Side-chain replacements in a minibinder for an archaeal MarR-type protein

The target is an archaeal protein with a MarR-type helix-turn-helix domain, a fold common among DNA-binding regulators. Its site spans several helices and a short loop, mixing nonpolar side chains with polar and charged ones. All structures and binding effects described here are inferred by computation, not observed in experiments.

Target sequence: MIKNPRDEFIQLIVHNSKVQGLDELTSQILAVLFIEPEEIPLEELAEKTGYSLSAVSTASKFLASIGLIKKFRKPGSKKVYLFMEKDMISIGVRILRAKYENVILPTKQVLPGIIEAYKKKEDSEETSKELEIVENYYEQLLSTEKPFKDYMENLDKVEKERKKNRKKSCSHSKENFAEEKEK

Starting binder, 69 residues: SKMTVEELQEILRSRQEEARQGQRFLYENSDKLSPEEQEQLFALLEFMYFMNFLLQVYIAQEEEREERQ

The two are predicted to dock like this:
């Protein structure tokens, strides 16, 4: 029998987050913010997790930088607030766009210049082997770009279908949607 | 030369542990790092997170291929 479903849900999210490469503190923050219906101030998050304000502040900055949470100030307040969007599809789209923009695009912009520099260097067995490695990496990157874009587009389609179906549920399908969610 | 799904999963697990260790280091030592050092470490951790995600997607695709015969 589950006596405290909030704690059990938090523990599940912490476990899943650690499997995905987030450390214990980062995972705790994500789990608390996931279950919280509204934004909470940074100080409250530190109290709920039991970590120092400095550690929580730094980990929250990291989570914001990878797109998993929002970090903001409210007008007239110096407090920092944290919020996790509950729409996992929208989070997925945002994360994939960040990966495309932070890894794929910069590599495509930089690697051609590196390859040209290798071609202009004095020939040696070592330099020729390195150029071959770099060229192969670039070809592999280009070959994976289309599958990556297709995956992002597929998630966009899922997000749009969900939003379209929610509009329809206001008129006719609302009861069916609610029953499916509760089951 | 093609790696098995099991070999890729082991690589992913090792890289995820490295990512977790880097995060712990940042959080425990952020007050001791210069602004420039913090920025560099943030960039490295973001890079590790995204590269590990790409490997994870690749592994999932390979698992699906093996299931289809």
């Amino acid at each position: 029998m589950i006596k405290n479903p909030r704690d059990e849900f938090i523990q599940l999210i912490v476990h899943n987050s650690k499997v995905q490469g987030l450390d214990e503190l980062t995972s705790q923050i994500l789990a608390v913010l996931f279950i919280e219906p509204e934004e909470i101030p940074l100080e409250e998050l530190a109290e709920k997790t039991g970590y120092s304000l400095s550690a929580v502040s730094t980990a929250s900055k990291f989570l914001a930088s990878i797109g998993l949470i929002k970090k903001f100030r409210k007008p007239g307040s110096k407090k920092v607030y944290l919020f996790m969007e509950k729409d996992m599809i929208s989070i997925g789209v945002r994360i994939l766009r960040a990966k495309y923009e932070n890894v794929i695009l910069p590599t495509k912009q930089v690697l051609p210049g590196i390859i040209e520099a290798y071609k202009k260097k004095e020939d040696s067995e070592e330099t020729s082997k390195e150029l071959e490695i770099v060229e192969n990496y670039y070809e592999q990157l280009l070959s994976t770009e289309k599958p990556f874009k297709d995956y992002m587009e597929n998630l966009d389609k899922v997000e749009k279908e969900r939003k379209k179906n929610r509009k329809k549920s206001c008129s006719h399908s609302k009861e069916n949607f609610a029953e499916e969610k509760e089951k | 030369s093609k790696m098995t799904v099991e070999e890729l999963q082991e690589i992913l697990r090792s890289r995820q542990e490295e990512a977790r260790q880097g995060q712990r280091f940042l959080y425990e030592n952020s007050d001791k790092l210069s602004p420039e050092e913090q920025e560099q470490l943030f960039a490295l951790l973001e890079f590790m997170y995204f590269m590990n995600f790409l490997l994870q997607v690749y592994i999932a695709q390979e698992e699906e291929r093996e299931e289809r015969q």

The binder's first helix meets the target loop G21–D23 and the surface around T58, while its second runs from target F62 toward F148. Each variant is built on, and compared with, the best design so far, called the incumbent.

The first replacement is F42→Q, in the binder's second helix, where the phenylalanine rests against target T58, K61 and F62. Computed binding goes down sharply, and no reliable bound arrangement emerges. A polar amide is probably a poor substitute for a ring that covers target F62 and the hydrocarbon stem of K61. The starting design remains the incumbent.

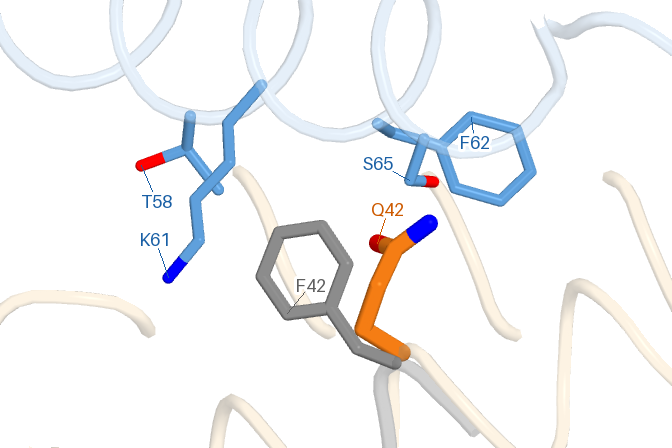
F42→Q overlaid on the earlier design's pose near target T58, K61, F62 and S65, with the old side chain gray, the new one orange and target residues blue. Only one of the repeated predictions is pictured each time, with dashes for its possible hydrogen bonds; a bond that most other predictions lack is treated as absent in the text.

One turn along the helix, E46→D shortens a glutamate that hydrogen-bonds to target S65 and lies against I66. Predicted binding is improved. The aspartate gives up the S65 bond, stays on I66 and forms a salt bridge with target K99. Elsewhere, binder Q23 gains a hydrogen bond to target T26, R24 reaches target D23 and F53 reaches target F148, while binder Y49 leaves I66. The shorter side chain may place its charge better for the lysine. D46 is carried forward.

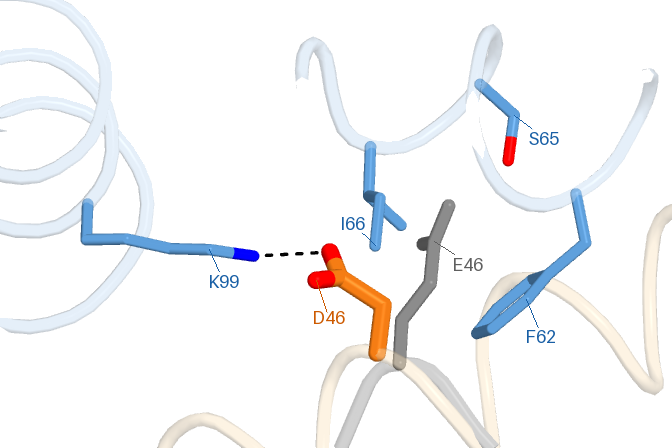
E46→D with target F62, S65, I66 and K99.

L54→Q alters a second-helix leucine that touches target F148. The replacement is predicted to be severely damaging, leaving the binder's placement uncertain. Glutamine is similar in size, so the likely problem is polarity: burying an amide against an aromatic ring costs it hydrogen bonds to water. Leucine stays.

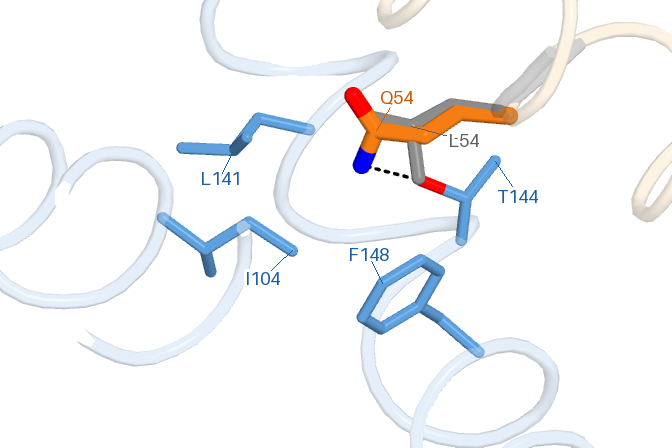
L54→Q with target I104, L141, T144 and F148.

F42→N returns to the binder phenylalanine, which in the incumbent contacts target K61 and F62. Predicted binding is greatly reduced, with no dependable model of the complex. Asparagine is shorter than glutamine but ends in the same amide, strengthening the inference that this patch needs a nonpolar partner. The variant is dropped.

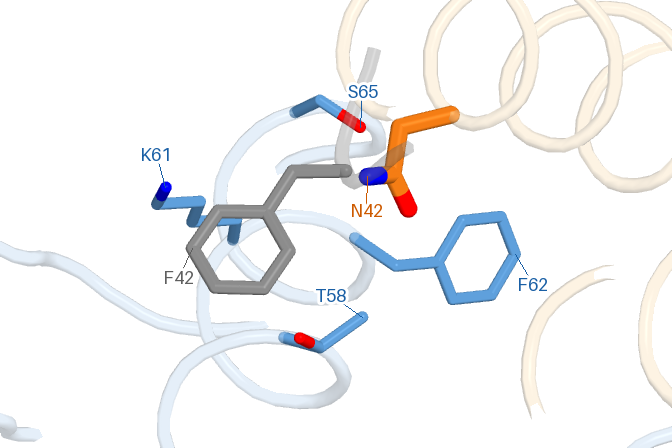
F42→N with target T58, K61, F62 and S65.

In the first helix, R20→L replaces an arginine that lies along target G21, L22 and D23 and hydrogen-bonds to the backbone of K18. Computed binding goes down. Leucine keeps the loop packing but cannot make the hydrogen bond. Binder R24 also loses target D23, although M51 picks up target Y137. The arginine's polar tip seems to supply something that packing alone does not, and it is retained.

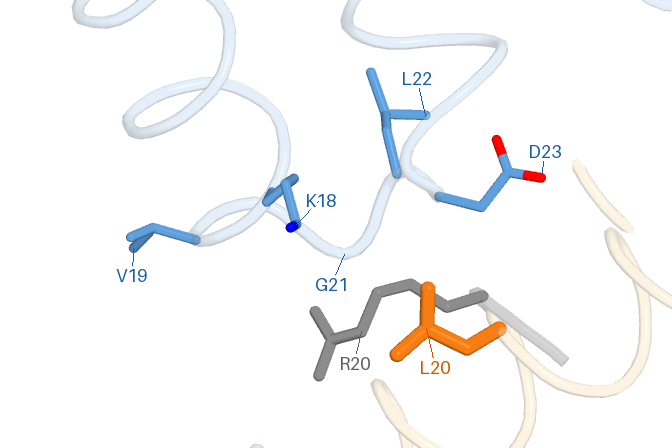
R20→L with target K18, V19, G21, L22 and D23.

Y49→W enlarges a second-helix aromatic residue that currently leans on target Q20. This is predicted to stabilize the complex. In this model, the tryptophan contacts target I95 and K99 instead, and its broader ring plausibly buries more nonpolar surface. The variant, carrying D46 and W49, becomes the incumbent.

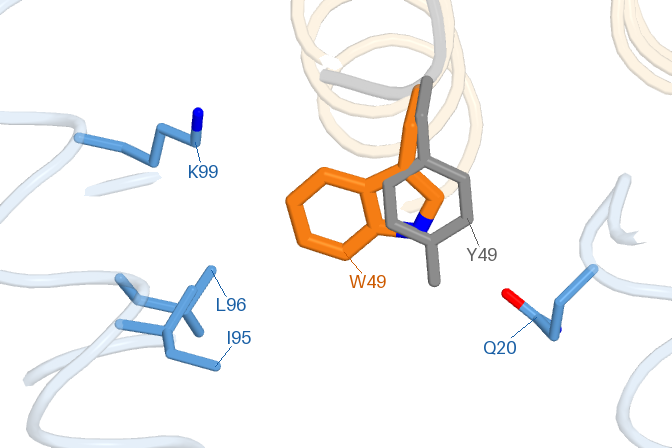
Y49→W with target Q20, I95, L96 and K99.

F25→Y adds a hydroxyl to a first-helix residue with no persistent target contact. Predicted binding is essentially unchanged. The tyrosine finds no steady partner on the target either, which probably explains the indifference. The incumbent keeps F25.

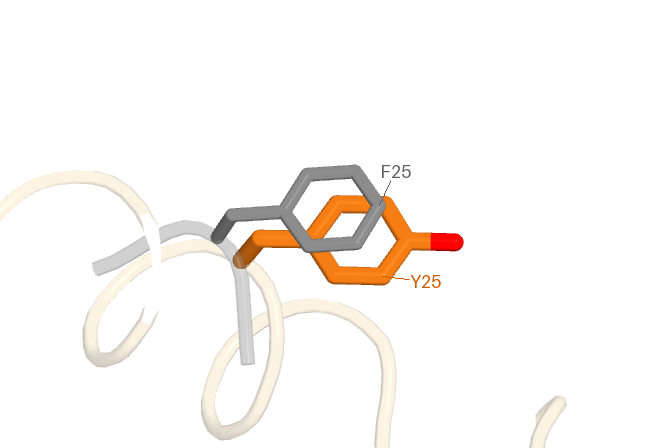
F25→Y, with no target residue near enough to be drawn.

The next variant combines R20→M, Q38→L and F42→Y. Binder R20 holds the K18 backbone and adjoining loop of the target, Q38 only grazes target T58, and F42 covers target K61 and F62. The set is predicted to destabilize the complex greatly, and no trustworthy pose results. Methionine lacks arginine's hydrogen-bonding tip, and tyrosine brings a hydroxyl to a patch where polar groups have fared poorly. Either could matter, but no single replacement can be blamed. None is kept.

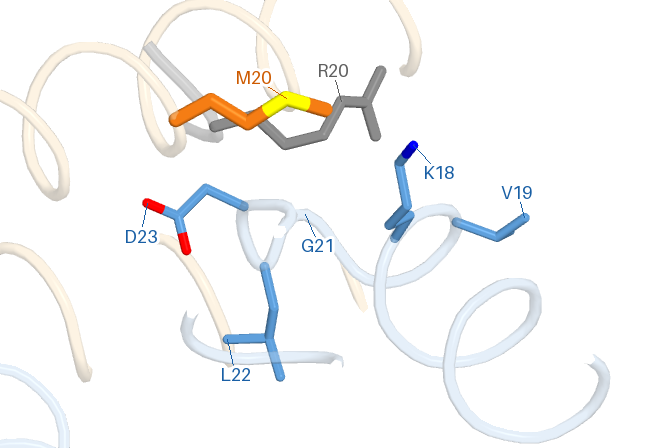
R20→M with target K18, V19, G21, L22 and D23.

S30→K, L45→I and Y58→S also come together. Binder S30 hydrogen-bonds to target S54 and T58, L45 sits on target F62, and Y58 brushes target S143 and P147. Computed binding goes down steeply, and the model cannot settle on a placement. A long lysine may crowd the space the serine occupies, and isoleucine's branching near the backbone may alter the fit on F62, but these effects cannot be separated from the loss of the tyrosine. The incumbent stands.

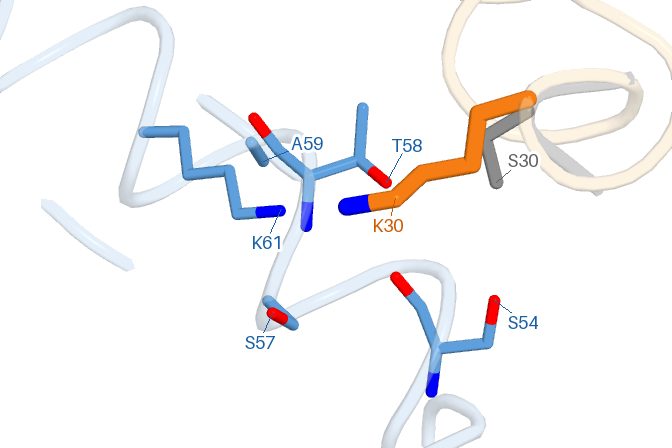
S30→K overlaid on the earlier design's pose near target S54, S57, T58, A59 and K61.

Q16→R changes a first-helix glutamine lying against target Q20 and G21. The replacement is predicted to be tolerated, without clear gain. Arginine keeps that packing and hydrogen-bonds to target Q20, while binder Q56 loses its own bond to the same residue. The exchange may simply cancel out, and the variant is not adopted.

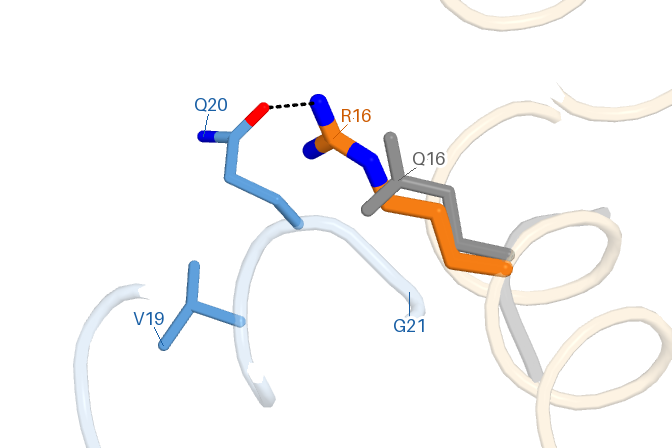
Q16→R with target V19, Q20 and G21.

Another variant joins R15→K, Q16→R and F42→I. Binder R15 has no lasting target contact, Q16 lies on target Q20 and G21, and F42 rests on target K61 and F62. The combination is predicted to be advantageous. K15 stays clear of the target, R16 adds a hydrogen bond to the target's Q20 backbone, and I42 preserves the phenylalanine's contacts, suggesting that this position needs nonpolar character more than a ring.

Around these replacements, binder Q23 gains contact with target F62, D46 bonds to target S65, and W49 trades target K99 for I66. Hydrogen bonds from binder S30 to target T58 and from binder Q56 to target Q20 disappear. Q16→R alone was neutral and the other replacements are not isolated, so the credit belongs to the set. All three enter the incumbent.

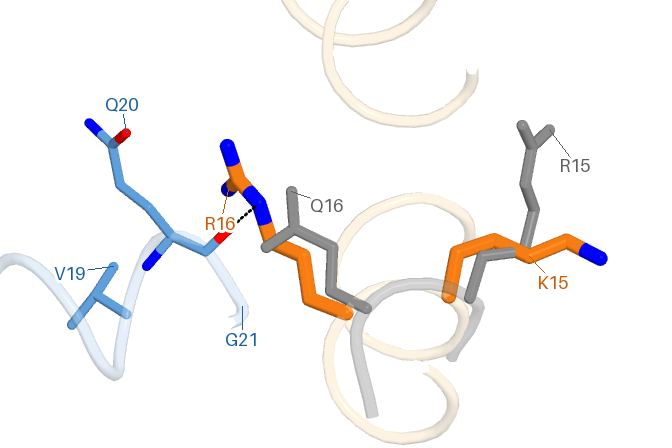
Q16→R and R15→K with target V19, Q20 and G21.

R20→E, M51→E and Y58→A are applied together. Binder R20 binds the target's K18 backbone and loop, M51 touches target Y137, and Y58 skims target S143 and P147. Predicted binding is drastically reduced, with no credible bound structure. Glutamate at position 20 cannot donate the backbone hydrogen bond and may repel target D23, while glutamate at 51 puts charge in place of a nonpolar contact. These are possible contributors rather than isolated causes, and the variant is discarded.

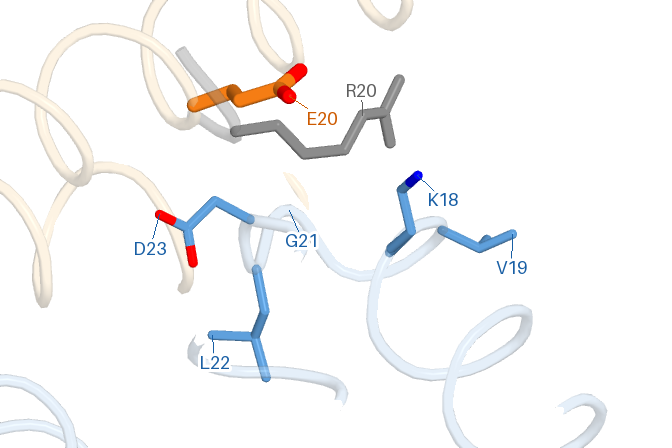
R20→E with target K18, V19, G21, L22 and D23.

The following variant carries S30→A, F47→W and F53→W. Binder S30 bonds to target S54 and rests on T58, F47 makes only marginal contact with target Y137, and F53 nestles among target L96, F148 and Y151. Computed binding goes down. A30 keeps T58 but loses the hydrogen bond, W47 settles on Y137, and W53 retains only Y151. Binder F50 also loses target V103. The larger ring at 53 may fit poorly, though the accompanying replacements leave that uncertain. The incumbent is unchanged.

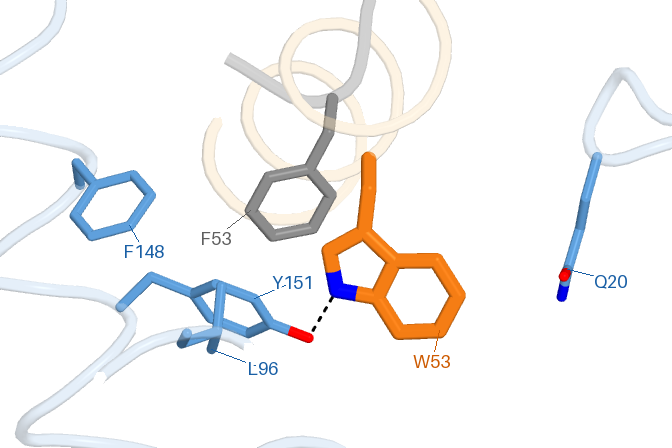
F53→W with target Q20, L96, F148 and Y151.

W49→H changes the binder tryptophan, which by now spans target Q20, G21, L22 and I66. The replacement is predicted to be strongly damaging. Histidine touches only G21, probably because it is too small and polar to reach and cover L22 and I66. The order of tryptophan, then tyrosine, then histidine fits a preference for a broad, largely nonpolar ring. W49 stays.

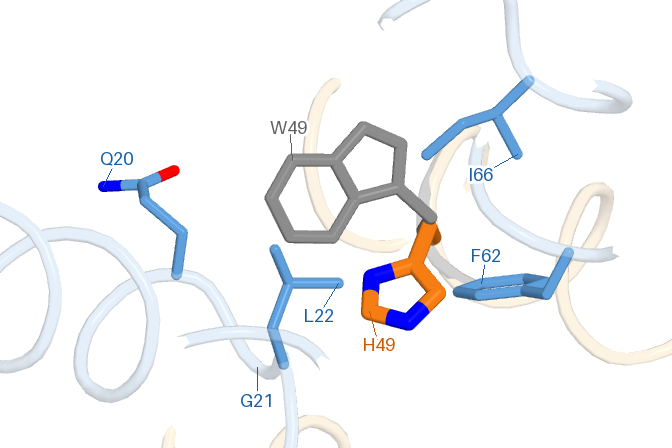
W49→H with target Q20, G21, L22, F62 and I66.

E39→D shortens a second-helix glutamate with no consistent target contact. Predicted binding is about the same. The aspartate forms a salt bridge with target K61, while binder V57 loses target Y151. The bridge may be too exposed to water to add much, or the lost packing may offset it. E39 is retained.

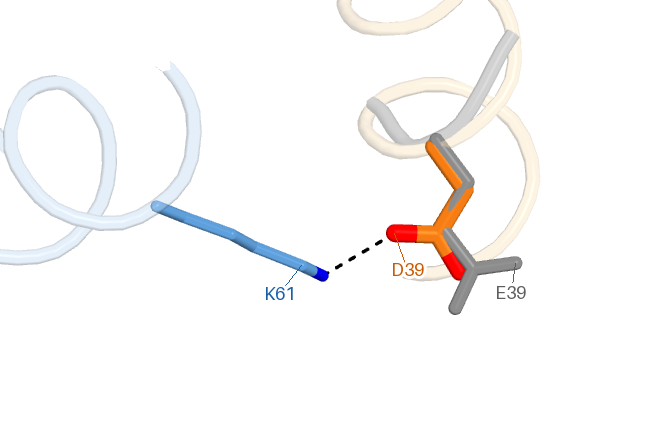
E39→D with target K61.

The best design overall carries R15→K, Q16→R, F42→I, E46→D and Y49→W. Its predicted binding is greatly improved over the start, and its interface is modelled with confidence.

Final binder: SKMTVEELQEILRSKREEARQGQRFLYENSDKLSPEEQEQLIALLDFMWFMNFLLQVYIAQEEEREERQ

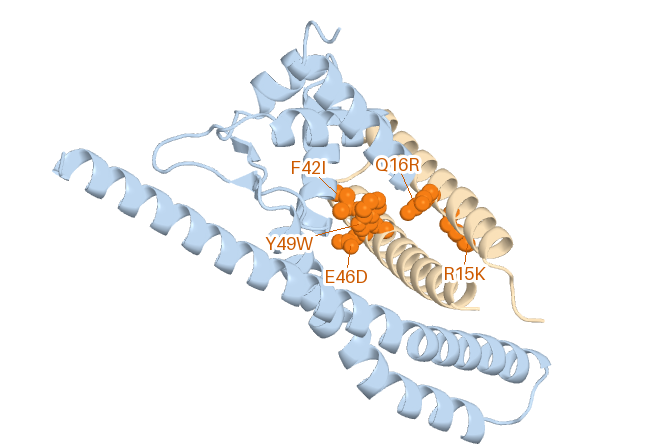
The whole final complex, with the target pale blue, the binder pale orange and side chains that differ from the start as orange spheres.

Against this target, the predictions favor a nonpolar second-helix face supported by well-placed polar contacts. Binder position 42 suits isoleucine or phenylalanine against target K61 and F62, position 49 a large aromatic near target L22 and I66, and position 54 a nonpolar residue such as leucine against target F148. Binder L45, F50 and F53 extend this face in the model, although none is tested alone. The favored polar residues are aspartate at 46, beside target S65 and K99, and arginine at 20, reaching the target's K18 backbone. Binder R16, Q23, Y27 and S30 add modelled hydrogen bonds whose individual value is less certain. The predictions argue against amides at 42 or 54, histidine at 49 and loss of the hydrogen-bonding tip at 20, and they show little reward for an extra bond gained while another contact is lost.